Scientist: The surface this antibody Fv covers is a face of beta strands, with adjoining loops, on the small ribosomal subunit protein bS6 from Spirochaetaceae.

The target sequence is: MRTYEAACVFKAEEEKYQASREEVLKVLKELGAESIKEHDMAVRTLAYQIEGELQAHYLVFEFKMDPASAHQIEDRVKYFDDLLRILVTRQDD

The starting design is: VH: EVQLVESGGGLVQPGGSLRLSCAASGFTLSSYLMHWVRQAPGKGLEWVAGIYAPSSYTYYADSVKGRFTISADTSKNTAYLQMNSLRAEDTAVYYCARENFSQGSPLDYWGQGTLVTVSS VL: DIQMTQSPSSLSASVGDRVTITCRASQFDILGPVAWYQQKPGKAPKLLIYGASNLQSGVPSRFSGSGSGTDFTLTISSLQPEDFATYYCQQSLFFRGTFGQGTKVEIK

Computed backbone of the complex, before any changes:
Amino acid sequence: MRTYEAACVFKAEEEKYQASREEVLKVLKELGAESIKEHDMAVRTLAYQIEGELQAHYLVFEFKMDPASAHQIEDRVKYFDDLLRILVTRQDD
Amino acid sequence: EVQLVESGGGLVQPGGSLRLSCAASGFTLSSYLMHWVRQAPGKGLEWVAGIYAPSSYTYYADSVKGRFTISADTSKNTAYLQMNSLRAEDTAVYYCARENFSQGSPLDYWGQGTLVTVSS
Amino acid sequence: DIQMTQSPSSLSASVGDRVTITCRASQFDILGPVAWYQQKPGKAPKLLIYGASNLQSGVPSRFSGSGSGTDFTLTISSLQPEDFATYYCQQSLFFRGTFGQGTKVEIK
Repeated sequence: MRTYEAACVFKAEEEKYQASREEVLKVLKELGAESIKEHDMAVRTLAYQIEGELQAHYLVFEFKMDPASAHQIEDRVKYFDDLLRILVTRQDD
Repeated sequence: EVQLVESGGGLVQPGGSLRLSCAASGFTLSSYLMHWVRQAPGKGLEWVAGIYAPSSYTYYADSVKGRFTISADTSKNTAYLQMNSLRAEDTAVYYCARENFSQGSPLDYWGQGTLVTVSS
Repeated sequence: DIQMTQSPSSLSASVGDRVTITCRASQFDILGPVAWYQQKPGKAPKLLIYGASNLQSGVPSRFSGSGSGTDFTLTISSLQPEDFATYYCQQSLFFRGTFGQGTKVEIK
């Protein structure tokens, strides 16, 4: 079990944000995430338009997970339409 | 007017500790990301750490992770950088800077810096 | 992490010259803001350009930014005496900032 962060960029529209946030959270739980914390980083203006979006809702999940499972997160969520970007990083060295 | 004032720099021996402060005025610290950026003598800018106080999210450059801790006291409108296990390569002017979400996240205001010298 | 490479490392120019500084990111990141900063000796950096091409309030119109993908440019259309400084580009990936190594603009 290692400490990870999943930095997520969601569409800013509230219903889409909440639904896609729950989808990512479900994937994290299915992959065995423990001690999940959420850091709401607010809606931000994007430097570039992404898929027609000028703003996005940034959220960081912090959790513990087995490294092999953590490597599957990005593939499991890559087709979520309302998740614009994700970056998974390990925090404990 | 927006102002950031760093303090707490000085001379310290290797392995020592130092705490920097960044007093903010003209805006509410809890409404922005706050960063520390350092510059070694004659060298370029190096990002060190950041904090978004409302979500308690902190993040660090690999070069300082485990040795430095960024924090904020929103009641004092002040950010801090606790620096432990200091090394000669940490010698630099330390700037605090504010990140503006509505401009695509540039560092729009900077303090004038505080010098940290790590020397035996 | 994104690496930012500025070119040139330094240049000499005369008042009135057109100056161009380039910045190349090691990878494309559509989320990363591109910003340019000016730093004079003994002073803190000052924001000039944000979002690759937007002029910060109070910055003279002789400064302009352009670029997309991995290649970005800062241009000073007619160099003034107060523009002799060091310039830095920056791009962020998920709150982590990366600066170019700087370009020093000196009087010829």

How should I read the results?

Colleague: All structures and binding outcomes here come from computation, not measurement. Numbering runs sequentially along each chain. HC and LC mark the binder's heavy and light chains, and residues without either label belong to the target. Each round is compared with the incumbent, the best design so far.

Scientist: The first edit is LC Phe94Ile. The phenylalanine, in CDR-L3, lies against Ala7, Val9 and Leu87 on the target's strands. What happens?

Colleague: It is predicted to be tolerated, with no gain, so the starting design stays. Isoleucine keeps only Ala7, and a few contacts elsewhere lapse, including the backbone hydrogen bond between HC Phe101 and Thr45. The contacts don't explain why those losses cost so little.

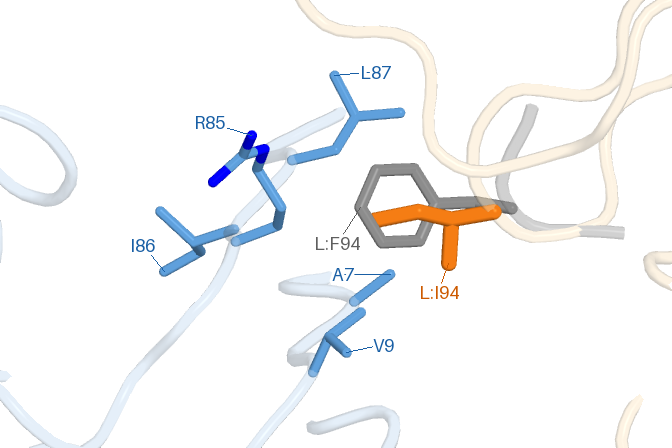
LC Phe94Ile is shown near Ala7, Val9 and Leu87, with the old side chain gray, the new one orange and target residues blue. These views use one predicted model apiece and draw its polar contacts as dashes; the text counts only contacts that most of the models share.

Scientist: What about LC Val34Leu, where the CDR-L1 valine has no steady contact with the target?

Colleague: Predicted binding is about the same, and the edit is left behind. The longer leucine only grazes Tyr48, probably too lightly to matter.

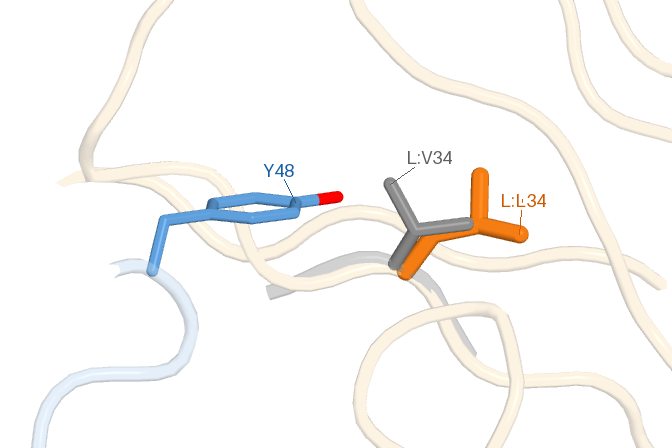
LC Val34Leu is shown with the target's Tyr48.

Scientist: HC Leu33, in CDR-H1, just brushes Met41 and Arg44. How does HC Leu33Trp fare?

Colleague: It is predicted to be severely damaging and is dropped. No reliable binding pose emerges, so there are no new contacts to read. One plausible explanation is that the large indole ring does not fit beside those two target residues.

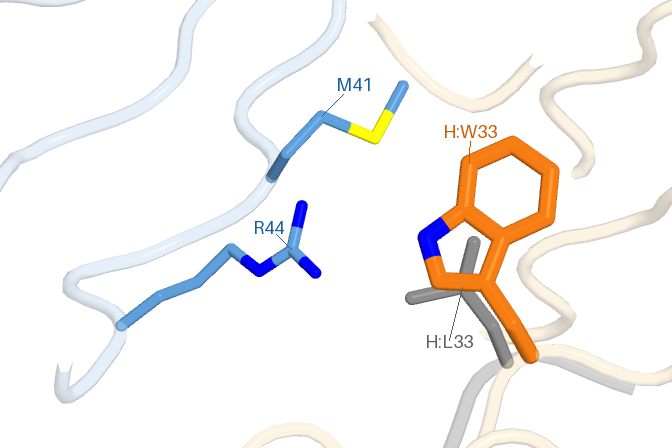
HC Leu33Trp is shown with the target's Met41 and Arg44.

Scientist: Next come HC Ser56Asp and LC Ile30Pro together. The serine hardly reaches His39, while the isoleucine rests on Tyr48 and Ile50 in a target loop.

Colleague: The pair is predicted to bind about as well as the incumbent, which stays. Aspartate is just as marginal at His39, and proline only skims Tyr48, Ile50 and Arg85. Close packing at LC position 30 may be dispensable, though the two edits could offset each other.

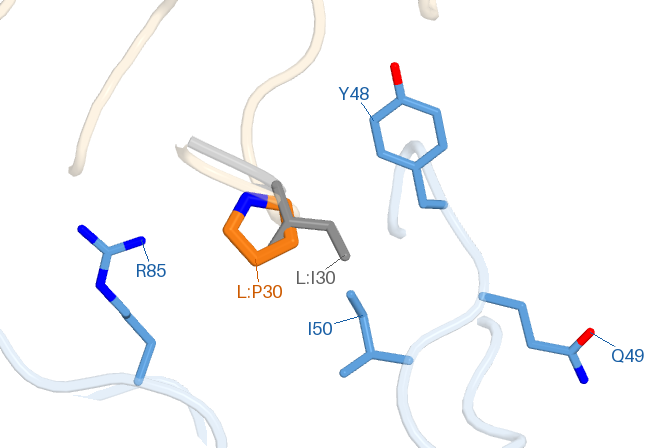
LC Ile30Pro is shown with the target's Tyr48, Ile50 and Arg85.

Scientist: And HC Ser102Asp with LC Gly32Ala? The CDR-H3 serine lightly touches Thr45, and the CDR-L1 glycine lightly touches Tyr48.

Colleague: This is a better predicted binder, and it becomes the incumbent. The aspartate still only grazes Thr45, and the alanine has no steady target contact. Elsewhere, LC Asp29 gains a salt bridge to Arg85 and LC Phe94 reaches Tyr58, while HC Phe101 loses its backbone bond to Thr45. Alanine might restrain CDR-L1 in a shape that suits the salt bridge, but neither edit can be credited separately.

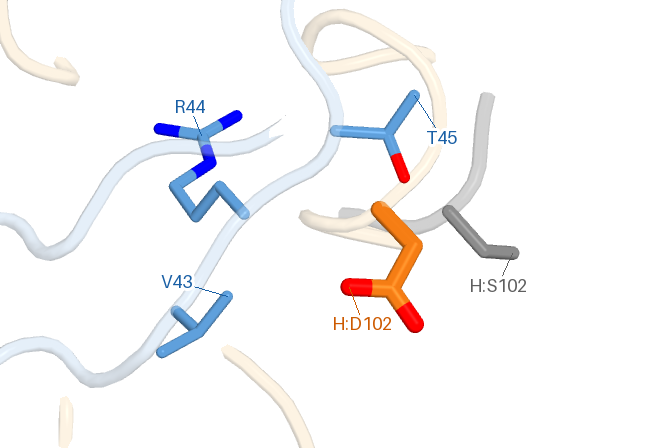
HC Ser102Asp is shown with the target's Val43, Arg44 and Thr45.

Scientist: LC Gly97Ser changes a CDR-L3 residue with no steady hold on the target. What does that do?

Colleague: Predicted binding is stronger, and the serine is carried forward. It makes no steady target contact either. However, HC Phe101 recovers its backbone bond to Thr45 and LC Phe95 packs against Val60, while LC Phe94 leaves Tyr58. The effect looks indirect: serine allows fewer backbone conformations than glycine and may settle the loop.

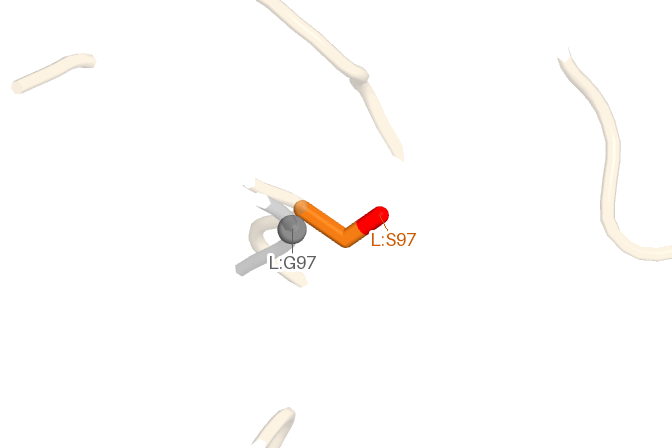
LC Gly97Ser is shown, with no target residue close enough to be drawn.

Scientist: Now take HC Glu99Asp with LC Phe94Lys. The glutamate forms a salt bridge with Arg44, and the phenylalanine covers Ala7, Val9 and Leu87.

Colleague: That design is predicted to bind far worse, so both edits are discarded. Aspartate keeps the charge but is one carbon shorter, and it no longer holds Arg44. Lysine retains Ala7 and Leu87, forms a salt bridge with Glu5 and hydrogen-bonds to Thr89, but the HC Phe101 backbone bond disappears again. Losing Arg44 could be the cost, as could putting a charge on a hydrophobic patch.

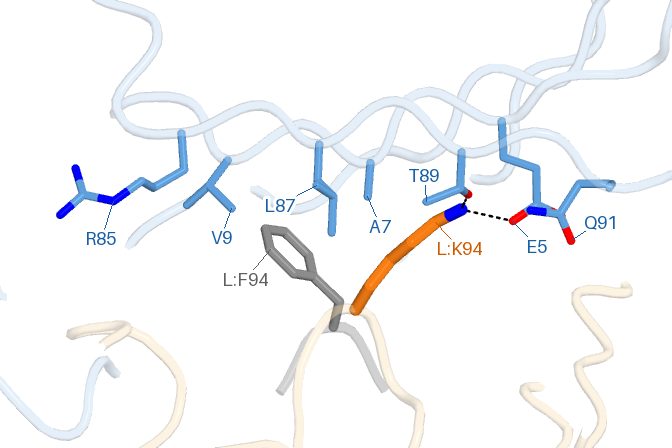
LC Phe94Lys is shown with target residues including Glu5, Ala7, Val9, Leu87 and Thr89.

Scientist: What of HC Tyr52Leu with HC Glu99Gln? The CDR-H2 tyrosine sits against Met41, and the glutamate pairs with Arg44.

Colleague: Predicted binding is much weaker, and the incumbent stands. Leucine still meets Met41, but glutamine, with glutamate's length and no charge, makes no steady contact. The pose shifts, and HC Ser55 loses His39 and Asp40. Together with the previous round, this suggests that Arg44 needs both reach and negative charge, although each round includes another edit.

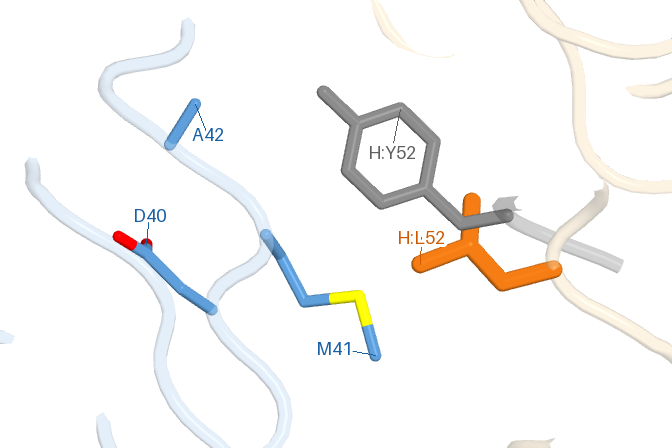
HC Tyr52Leu is shown with the target's Asp40, Met41 and Ala42.

Scientist: HC Gly104, in CDR-H3, makes only glancing contact with Thr45. What is the result of HC Gly104Pro?

Colleague: The edit is predicted to be neutral and is not adopted. Proline packs against Ala47, and HC Lys65 gains a hydrogen bond to the Gln91 backbone. The loop appears to accept a rigid ring here, but the added contacts bring no clear benefit.

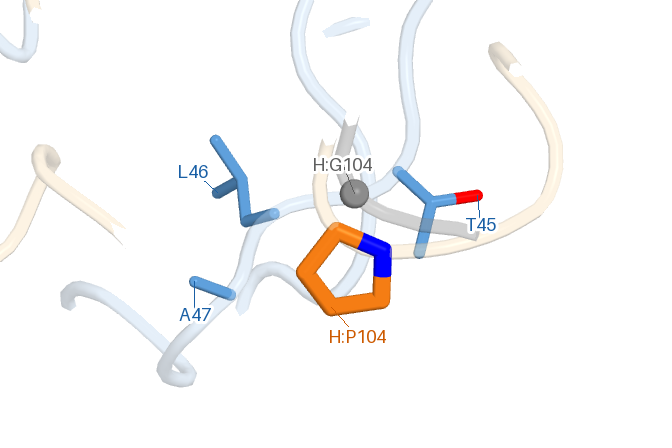
HC Gly104Pro is shown with the target's Thr45, Leu46 and Ala47.

Scientist: The next round combines HC Leu33Phe and HC Phe101Leu. The leucine brushes Met41 and Arg44, while the phenylalanine packs against Ala42 and Arg44 and bonds backbone to backbone with Thr45.

Colleague: The result is a poorer predicted binder, and it is set aside. HC Phe33 packs on Met41. HC Leu101 keeps Arg44 and the backbone bond but loses Ala42, and HC Ser55 slips off Asp40. Crowding at HC position 33 would fit the tryptophan result, though losing the flat ring against Arg44 may also matter.

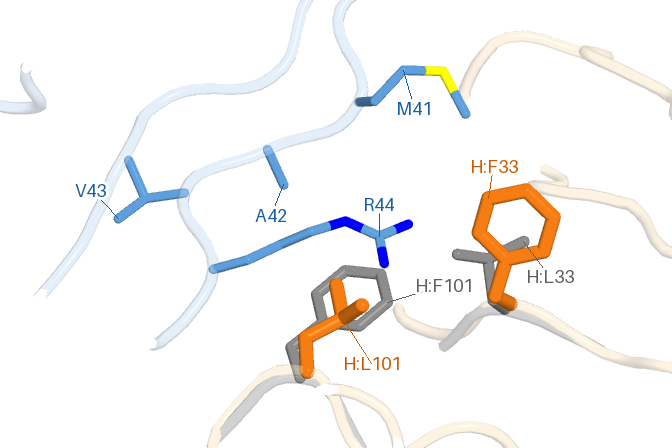
HC Phe101Leu and HC Leu33Phe are shown with the target's Met41, Ala42 and Arg44.

Scientist: How about HC Leu33Pro with HC Tyr52Arg? The leucine is at the edge of Met41 and Arg44, and the tyrosine lies on Met41.

Colleague: Together they are predicted to be highly damaging, and neither is kept. The complex has no dependable pose. Proline could distort the backbone, and arginine would bring positive charge to a hydrophobic contact near Arg44, but both explanations are conjecture.

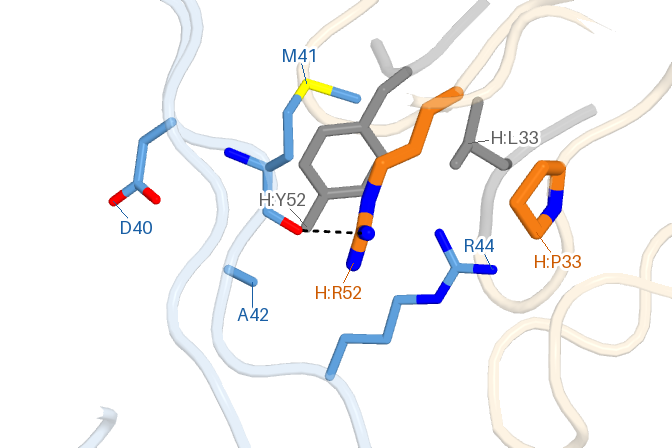
HC Tyr52Arg and HC Leu33Pro are shown with the target's Asp40, Met41, Ala42 and Arg44.

Scientist: Then there is HC Leu33Ala with HC Gly104Pro. The leucine still only skirts Met41 and Arg44, as the glycine does Thr45.

Colleague: This pair is predicted to be advantageous, and both edits enter the incumbent. Alanine has no steady target contact, while proline now packs against Thr45 as well as Ala47. Proline alone was neutral on the same background, so alanine makes the difference, though it may need the proline. A smaller side chain perhaps lets the neighboring loops seat more closely.

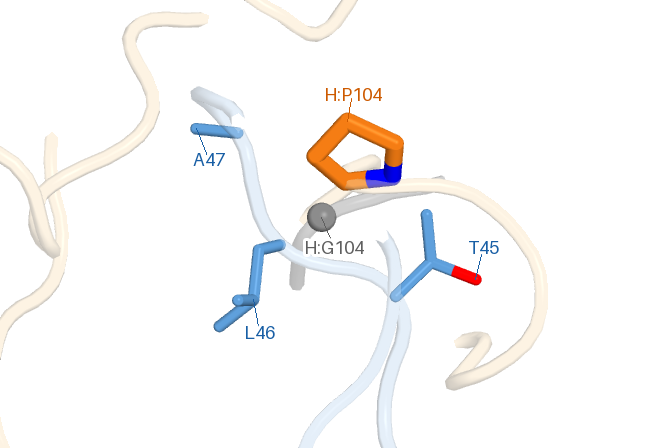
HC Gly104Pro is shown with the target's Thr45, Leu46 and Ala47.

Scientist: What follows from HC Ser31Lys with HC Phe101Glu? The serine has no steady target contact, and the phenylalanine engages Ala42, Arg44 and the Thr45 backbone.

Colleague: The design is predicted to bind worse and is not retained. Neither new residue contacts the target steadily, so glutamate finds no salt bridge despite the nearby Arg44. HC Tyr52 also loses Ala42 and LC Phe95 loses Arg44, while new hydrogen bonds to the Asp40 and Gln91 backbones fail to compensate. Lost packing at HC position 101 seems the likelier cause, though the lysine is not tested alone.

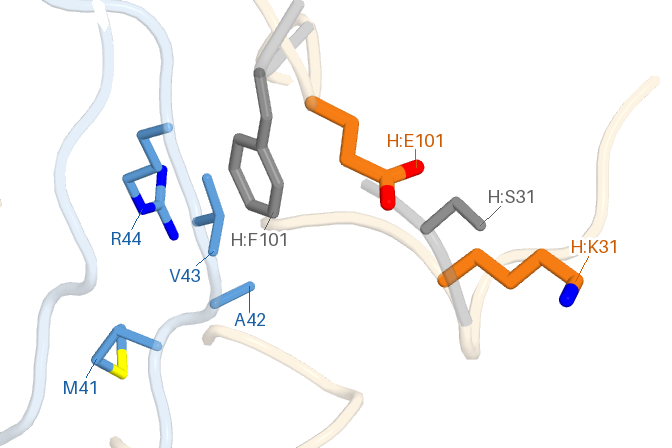
HC Phe101Glu and HC Ser31Lys are shown with the target's Met41, Ala42, Val43 and Arg44.

Scientist: Consider HC Tyr57Leu with HC Glu99Trp. This tyrosine hydrogen-bonds to Glu5 and packs against Glu5, His39, Met41 and Val60. The glutamate holds Arg44.

Colleague: It is a much poorer predicted binder, so the incumbent remains. Leucine keeps only His39 and Val60, and tryptophan makes no steady contact. In the shifted pose, HC Tyr59 bonds to Glu5 and HC Tyr52 to Arg44, but HC Ser55 loses its bond to His39. These substitute contacts apparently cannot replace the original polar anchors.

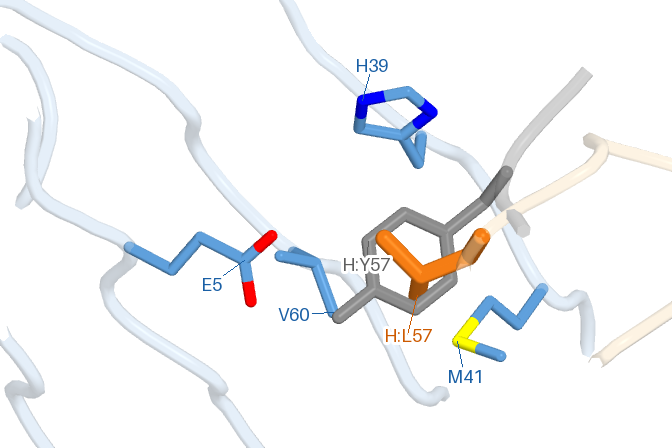
HC Tyr57Leu is shown with the target's Glu5, His39, Met41 and Val60.

Scientist: And HC Tyr52Arg with HC Tyr57Phe? The first tyrosine now covers Met41 and Ala42. The second bonds to Glu5 and spans His39, Met41 and Val60.

Colleague: Predicted binding is far weaker, and both edits are rejected. No convincing pose is found. Phenylalanine lacks the hydroxyl needed to bond to Glu5, but HC Tyr52Arg also appeared in an earlier design without a reliable pose, so the hydroxyl's own worth remains unknown.

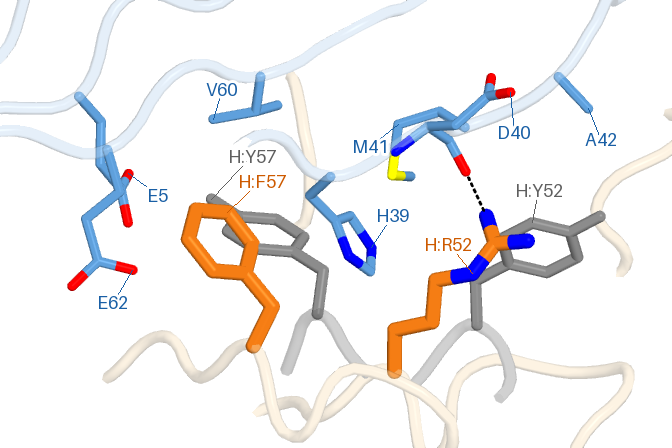
HC Tyr57Phe and HC Tyr52Arg are shown with target residues including Glu5, His39, Met41, Ala42 and Val60.

Scientist: Another round pairs HC Ser55Arg with HC Phe101Tyr. The serine packs against His39 and makes a backbone hydrogen bond there. The phenylalanine contacts Ala42, Arg44 and the Thr45 backbone.

Colleague: This variant is predicted to bind much worse and goes no further. The pose moves, leaving arginine scarcely touching Asp40. HC Tyr101 packs on Arg44 and makes a backbone hydrogen bond with it, but no longer holds Ala42 or Thr45. HC Tyr57 also loses Glu5. The long arginine may not fit beside His39, or the added hydroxyl may displace CDR-H3.

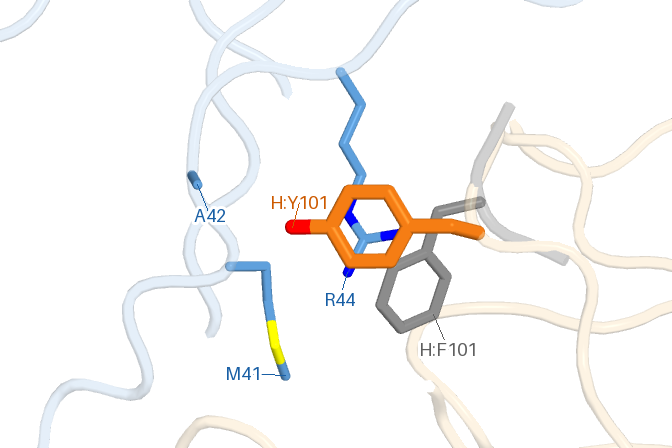
HC Phe101Tyr is shown with the target's Met41, Ala42 and Arg44, with the old binder laid onto the new pose.

Scientist: What happens with HC Tyr52Lys and LC Ile30Thr? The tyrosine lies over Met41 and Ala42, and the isoleucine over Tyr48 and Ile50.

Colleague: The combination is predicted to be very damaging, and the incumbent is unchanged. Lysine keeps Met41 but not Ala42, while threonine retains both loop contacts. Since a design with proline at LC position 30 was tolerated, suspicion falls mainly on replacing the aromatic ring with a flexible, charged chain.

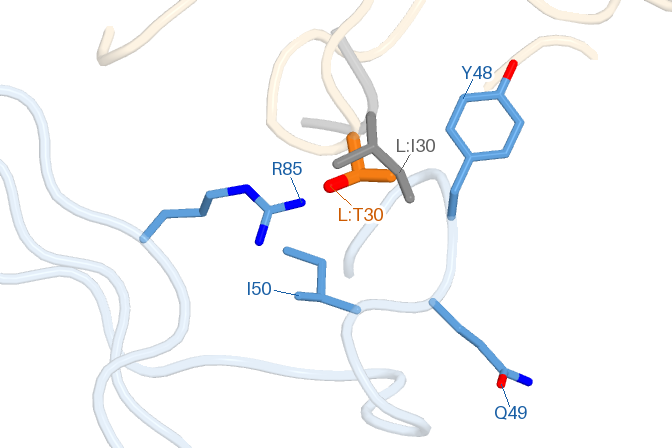
LC Ile30Thr is shown with the target's Tyr48, Ile50 and Arg85.

Scientist: Which design comes out best overall?

Colleague: The one carrying HC Leu33Ala, HC Ser102Asp, HC Gly104Pro, LC Gly32Ala and LC Gly97Ser. It is predicted to bind far better than the start, with a confidently modelled interface in which HC Asp102 also makes a backbone hydrogen bond with Thr45.

Its sequence is: VH: EVQLVESGGGLVQPGGSLRLSCAASGFTLSSYAMHWVRQAPGKGLEWVAGIYAPSSYTYYADSVKGRFTISADTSKNTAYLQMNSLRAEDTAVYYCARENFDQPSPLDYWGQGTLVTVSS VL: DIQMTQSPSSLSASVGDRVTITCRASQFDILAPVAWYQQKPGKAPKLLIYGASNLQSGVPSRFSGSGSGTDFTLTISSLQPEDFATYYCQQSLFFRSTFGQGTKVEIK

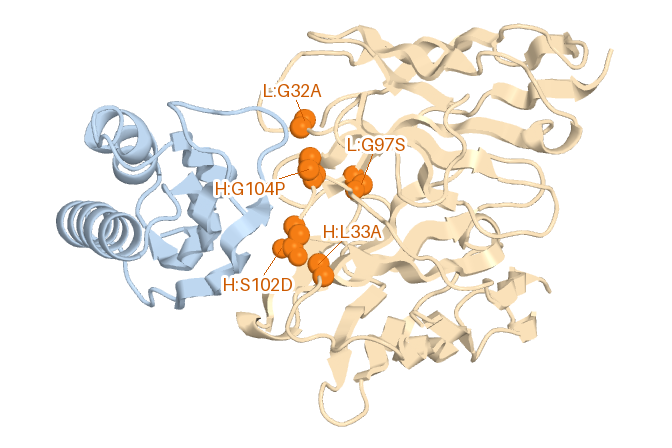
The whole final complex is shown with the target pale blue, the binder pale orange and side chains that differ from the start as orange spheres.

Scientist: So what does this target want from a binder?

Colleague: The predictions favor aromatic rings over its strands: HC Tyr52 on Met41 and Ala42, HC Tyr57 on His39 and Val60 with a hydrogen bond to Glu5, and HC Phe101 against Arg44. They also favor HC Glu99, long and acidic enough to pair with Arg44, and a small HC Ser55 beside His39. Every design altering one of these is a poorer predicted binder, though always with a second edit present.

On the light chain, LC Phe94 and LC Phe95 cover hydrophobic strand residues, LC Asp29 pairs with Arg85, and LC Ile30, LC Leu31 and LC Pro33 meet the loop from Ala47 to Ile50. LC positions 30 and 94 allow some nonpolar variation.

The predicted gains come from changing residues that had little or no target contact: alanine at HC position 33 alongside HC Pro104, LC Ser97, and HC Asp102 together with LC Ala32. The predictions argue against bulky rings at HC position 33, losing the Arg44 salt bridge, and trading the central aromatic residues for charged ones.